# Nanobody mutations at an apolar and acidic site on a XisI family protein

A site that places tryptophan and leucine side chains beside carboxylates and polar loops poses a mixed problem: a binder must cover the apolar surface while replacing the hydrogen bonds that polar groups lose with their water. Here the site belonged to an element excision factor XisI family protein from Thiotrichales, and the binder was a nanobody. All structures and outcomes were computed, and none was measured.

Target sequence: METSIVFYQRCIKQILNEYALLQTAQLTTELVFDDERGHYLVLWLGWNGHKRIHECAIHIDIINDKIVIQWNDTEELLEDSLLSLGVPKEHIIIGTIPPLLSASSHENNQTYSRAA

Starting nanobody: QVQLVESGGGLVQAGDSLRLSCAASGRTVSDLVSAWFRQAPGKEREFVAAINLIGDRTYYADSVRGRFTISKDNAKNTVNLRMNSLKSEDTAIYYCAANVLPSLRRALDPERVDYWGQGTQVTVSS

Folding the sequences together gives this model.
Amino acid sequence: METSIVFYQRCIKQILNEYALLQTAQLTTELVFDDERGHYLVLWLGWNGHKRIHECAIHIDIINDKIVIQWNDTEELLEDSLLSLGVPKEHIIIGTIPPLLSASSHENNQTYSRAA
Amino acid sequence: QVQLVESGGGLVQAGDSLRLSCAASGRTVSDLVSAWFRQAPGKEREFVAAINLIGDRTYYADSVRGRFTISKDNAKNTVNLRMNSLKSEDTAIYYCAANVLPSLRRALDPERVDYWGQGTQVTVSS
Repeated sequence: METSIVFYQRCIKQILNEYALLQTAQLTTELVFDDERGHYLVLWLGWNGHKRIHECAIHIDIINDKIVIQWNDTEELLEDSLLSLGVPKEHIIIGTIPPLLSASSHENNQTYSRAA
Repeated sequence: QVQLVESGGGLVQAGDSLRLSCAASGRTVSDLVSAWFRQAPGKEREFVAAINLIGDRTYYADSVRGRFTISKDNAKNTVNLRMNSLKSEDTAIYYCAANVLPSLRRALDPERVDYWGQGTQVTVSS
């Protein structure tokens, strides 16, 4: 039987490896997996003209046997992906603002939702 | 180094349709997250629609959902906004926007946009 930490690590790596297939001519998606400390990052690296691109796209931690979504600047529905892989909802902690890509959207004087 | 040029604006009557086009140069639209914003006189620039890098996900302001459609044309290197059932409230300058990062937050935030077009006027009369 796989331990919960090893199972969570595998779920996180699967989701992040699938995201890392996204590439452009100017943008590299790099993965940083630290199983020992439970840190899992996706970085956007590249150049926009003279402007250096070095940005955290996704940051997930494993803390106290729970998956903590620390940052998600992508349109991926990370909580939904983890649930579908079998991670219990009570072991997923949202450490940021709720997912940007959920149906309705940012609350300002304007709302939006994902189409198709 | 990326230039965006809008076209297709004009004067139309309520209920009409109009198609805006944004021609990109300097990069392919497949490498950009693209959006449309609009600004009515005396109001702040507001989000209208966005389309992701791949072109398989689109996002709309609630005020235009079901009436407007954003799309990319990779062959022409354009981002298009088809506007149906136009209302007087849709009167505004429409701006094309593009971002290098595949970030929804940047695409929705006019202060985080990498590149802007000069805008095209749409006027909807009653």

Numbering is sequential along each chain, not by an antibody scheme, and residues are the binder's unless assigned to the target. Each variant was made from and compared with the best design so far, called the reference.

## CDR3 and CDR1 at the target loops

R105->K in CDR3 left predicted binding about the same and was not kept. Arginine had formed a salt bridge with target D73 and lain against target W71 and L100, whereas lysine simply touched target W71 and D73. The salt bridge thus seemed dispensable.

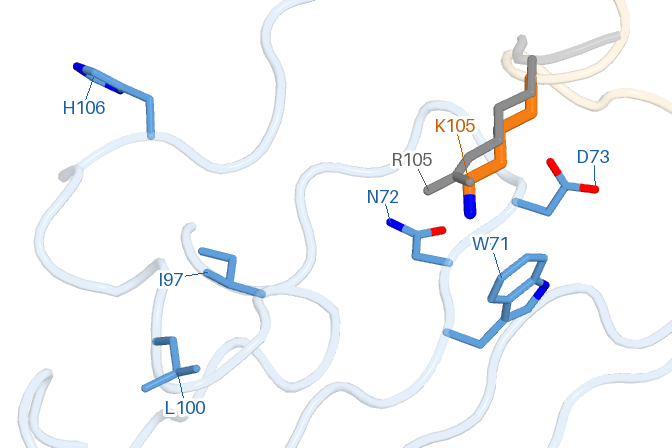
R105->K near target W71, D73 and L100, with the old side chain gray, the new one orange and target residues blue. Throughout, dashed lines are the polar contacts of just the one model drawn; some don't hold up in repeat predictions, and the text doesn't count them.

D31->R in CDR1 with S103->A in CDR3 gave a far poorer predicted binder. D31 had touched target T24, while S103 had met target W44 and hydrogen-bonded to target D73. Alanine lacks serine's hydroxyl and arginine reverses aspartate's charge, but the complex could not be modelled reliably, and neither mutation could be singled out.

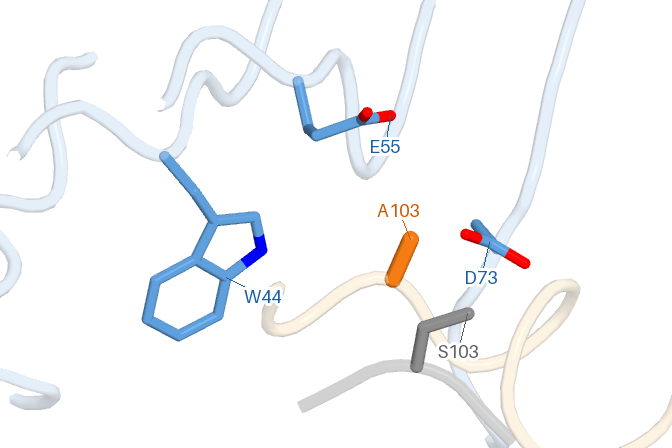
S103->A near target W44, E55 and D73.

The CDR3 pair R105->L and L108->V was level with the reference by the score and was set aside. L105 replaced the salt bridge to target D73 with packing and a backbone hydrogen bond, and V108 still reached target Y112. Again, charge at 105 appeared unnecessary.

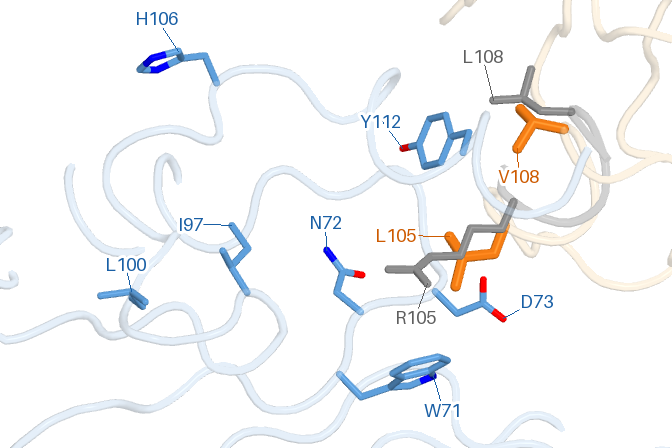
R105->L and L108->V near target W71, D73 and Y112.

With R27->Y in CDR1, the modelled interaction got stronger, and this variant became the reference. Arginine had only rested against target Q26. Tyrosine kept that contact and added hydrogen bonds to target N48 and the backbone of target G49, plausibly because its rigid ring held the hydroxyl within their reach.

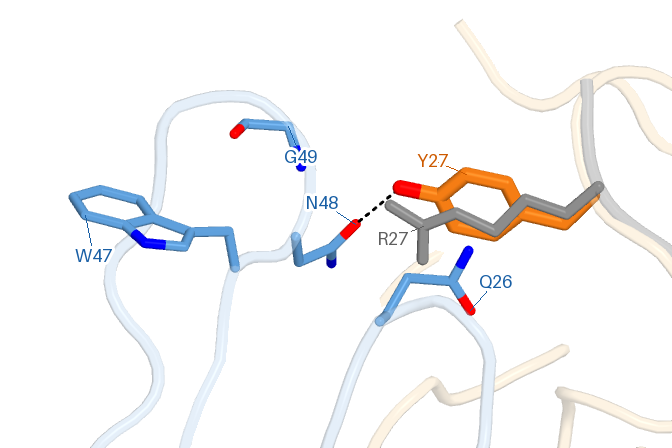
R27->Y near target Q26, N48 and G49.

## CDR3 around target W44

P102->F with S103->Y was far inferior by the score. Proline had nestled among target L22, L27 and W44, with serine linking target W44 and D73. No dependable binding geometry emerged, so crowding by the aromatic rings remained only a possible cause.

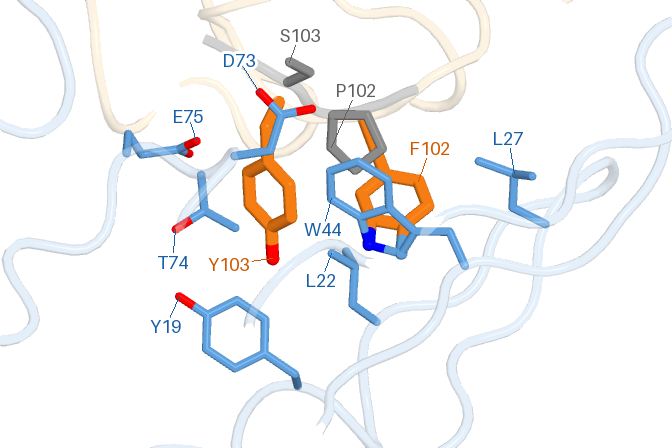
P102->F and S103->Y near target L22, L27, W44 and D73.

Combining Y59->W in CDR2 with L101->R and L104->F in CDR3 weakened the modelled interaction. Both new rings lay against target E75 and Y112, where the old residues had only grazed the surface, and R101 turned leucine's contact with target E55 into a salt bridge. However, N52 lost its hydrogen bond to target E75, and R105 its salt bridge. The cost of burying charge beside target W44 may have offset the gains.

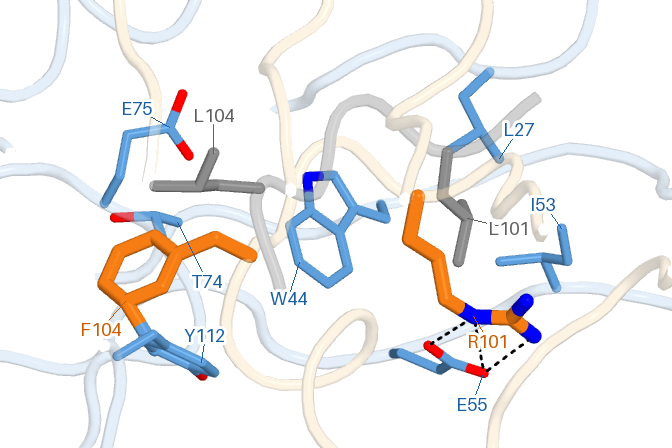
L101->R and L104->F near target W44, E55, E75 and Y112.

A107->L in CDR3 made no appreciable difference to predicted binding and was not retained. Neither residue contacted the target consistently, although nearby R106 gained a contact with target D73 as R105 lost its salt bridge there.

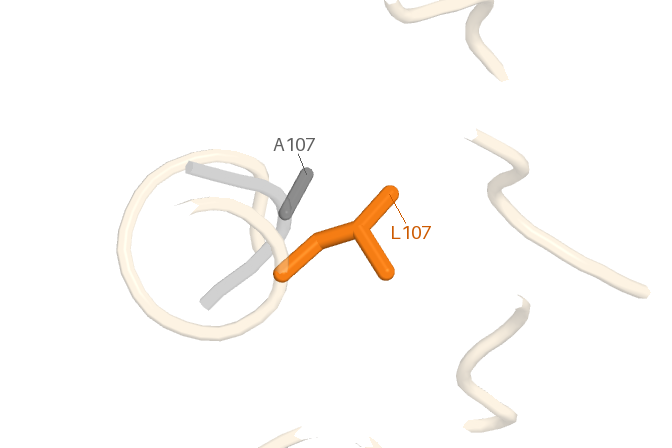
A107->L, with the old binder laid onto the new pose and no target residue close enough to draw.

## The target loops around G49 and E75

Y27->R and V33->T in CDR1, together with R105->L, produced a poorer predicted binder. The nanobody shifted, and R27 bonded to target N48 but not to target G49. Position 33 had no lasting contact before or after, and L105 behaved as it had when tolerated earlier, which made loss of the tyrosine the likeliest cause.

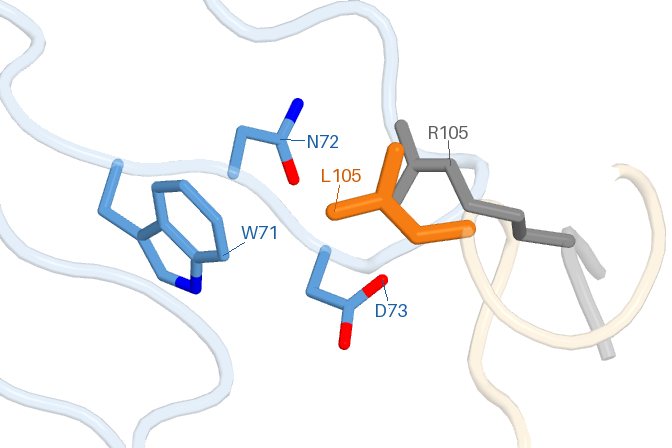
R105->L near target W71, N72 and D73.

L104->I with D109->N, both in CDR3, was superior by the score and became the reference. Leucine had only brushed target D73, T74 and E75, while isoleucine settled against target E75. Position 109 made no steady contact in either form. A better fit of the branched side chain or less negative charge near an acidic site could each have helped.

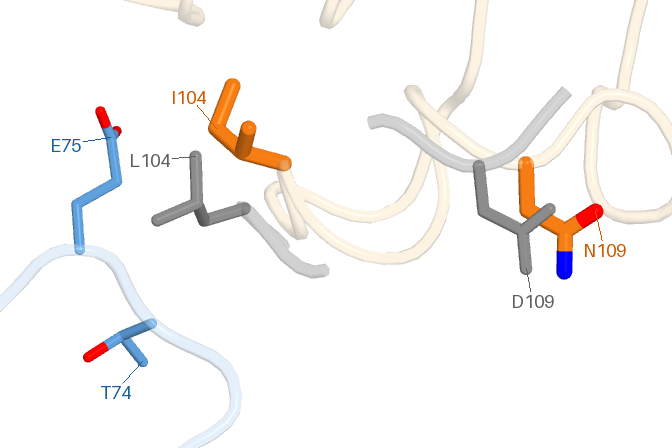
L104->I and D109->N, with target T74 and E75.

I54->D in CDR2, R105->K and A107->L together yielded a better predicted binder, and all were carried forward. Position 105 gave up target W71 and the salt bridge to target D73 for hydrogen bonds to the backbone of target N72 and T74. The backbones of I104 and K105 now bonded to target E75, which N52 released, while positions 54 and 107 had no stable contacts. Because R105->K and A107->L had each been neutral on earlier references, the gain may have depended on D54, the combination or the changed background.

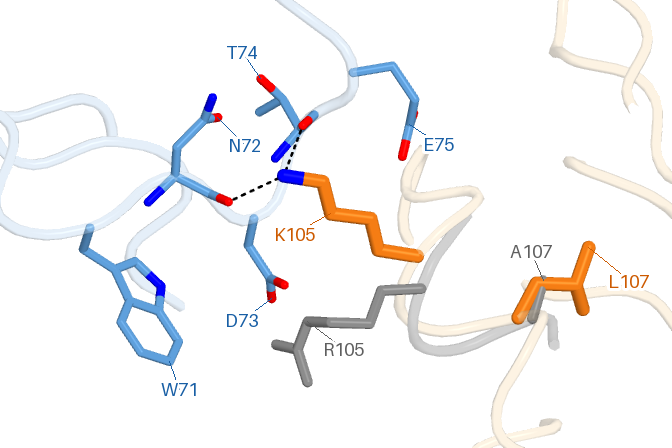
R105->K and A107->L, with target N72, D73, T74 and E75.

The single reversion Y27->R made the modelled interaction weaker. Arginine retained target Q26 and N48 but lost the bond to the target G49 backbone, and Y115 in CDR3 no longer rested on target N48. This supported a specific fit of tyrosine at this loop.

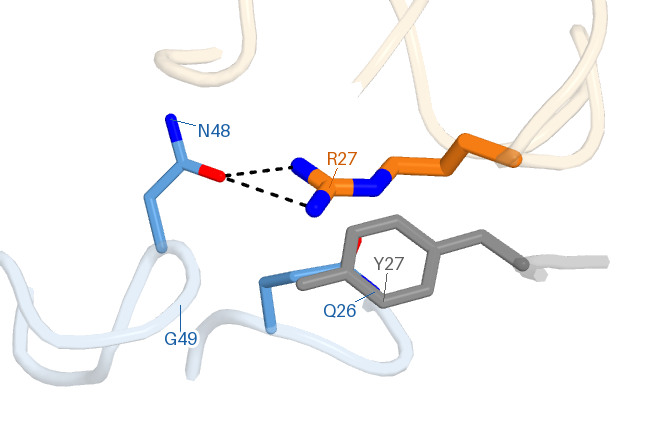
Y27->R near target Q26, N48 and G49.

## CDR2 against target L22 and T24

L53->I with I104->N resulted in a much poorer predicted binder. I53 kept target T24 but lost target L22, and Y115 lost its packing against target N48. N104 preserved isoleucine's contacts with target E75. These modest changes did not fully explain so large a decline.

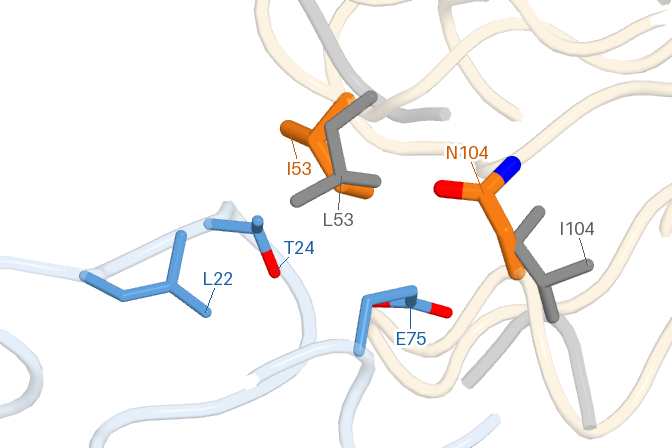
L53->I and I104->N near target L22, T24 and E75.

The modelled interaction became far weaker with D31->Y and L53->V. The shorter valine lost both target L22 and T24, position 31 moved from target T24 to target Q26, and Y27 lost its hydrogen bonds. Leucine's reach may have mattered, although the new ring could also have disturbed CDR1.

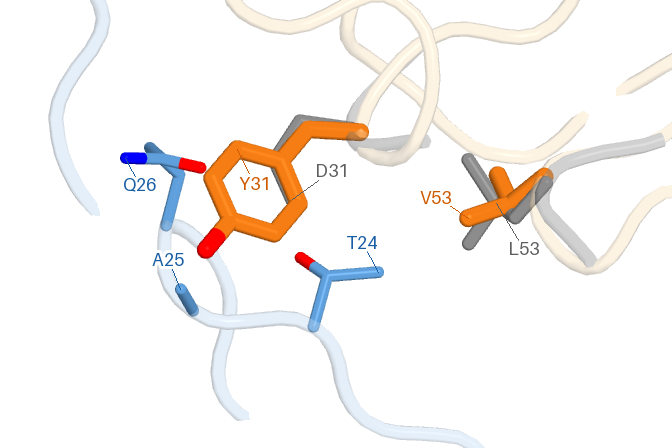
D31->Y and L53->V near target T24, A25 and Q26, with the old binder laid onto the new pose.

## CDR3 beside target E55

R106->Y was inferior to the reference by the score. Arginine had formed salt bridges with target E55 and D73. Tyrosine lay against target W44 and hydrogen-bonded to target D73, but a neutral ring apparently could not replace a cation shared between carboxylates.

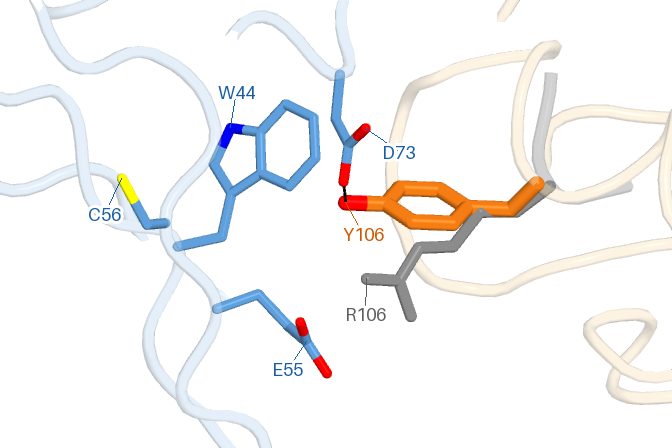
R106->Y near target W44, E55 and D73.

Y27->W with L101->F gave a far poorer predicted binder. Tryptophan touched target Q26 and N48 without tyrosine's hydrogen bonds. F101 added target I53 to leucine's contacts with target W44 and E55, but V100, P102 and K105 each lost packing, suggesting that the added bulk unsettled CDR3.

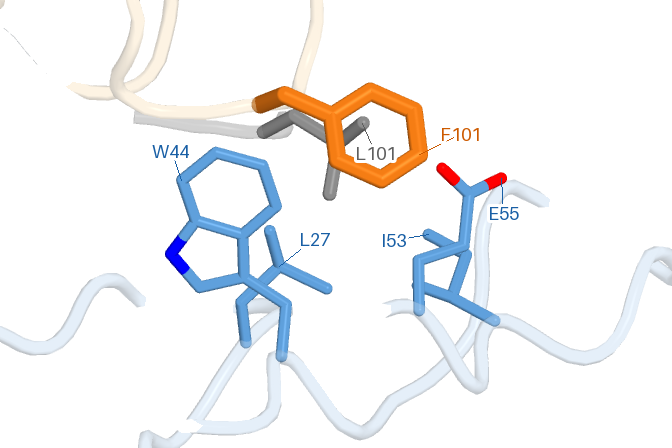
L101->F near target L27, W44, I53 and E55.

## The whole interface

The best design carried R27->Y, I54->D, L104->I, R105->K, A107->L and D109->N. It was a far better predicted binder than the start, with a confidently modelled interface.

Final nanobody: QVQLVESGGGLVQAGDSLRLSCAASGYTVSDLVSAWFRQAPGKEREFVAAINLDGDRTYYADSVRGRFTISKDNAKNTVNLRMNSLKSEDTAIYYCAANVLPSIKRLLNPERVDYWGQGTQVTVSS

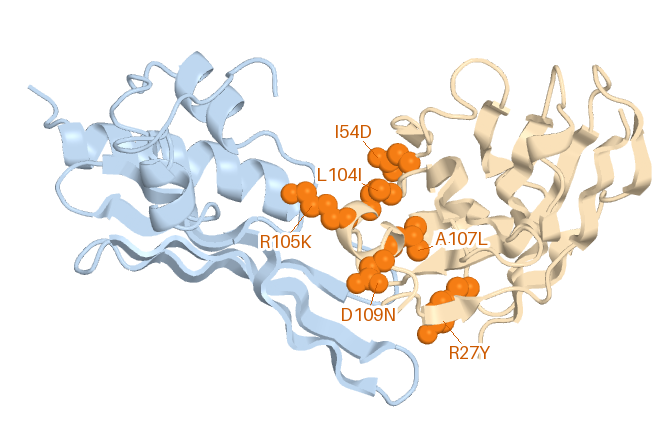
The final complex, with the target pale blue, the binder pale orange and side chains that differ from the start as orange spheres.

The predictions favored tyrosine at 27, bonded to target N48 and G49, and arginine at 106, between target E55 and D73. Single mutations supported both choices. Less directly, they favored leucine at 53 against target L22 and T24, and the moderately sized or small L101, P102 and S103 over target W44. Along the target loop ending at E75, they favored I104 and K105, with hydrogen bonds involving backbone groups and no need for a salt bridge at 105. D31 on target T24, with V100 and Y115 on target N48, completed the interface.

The changes to avoid, by these predictions, were replacing Y27 or removing the charge at 106 and, on the evidence of combined mutations only, placing beta-branched residues at 53, large ones at 31 or aromatic ones at 101 to 103.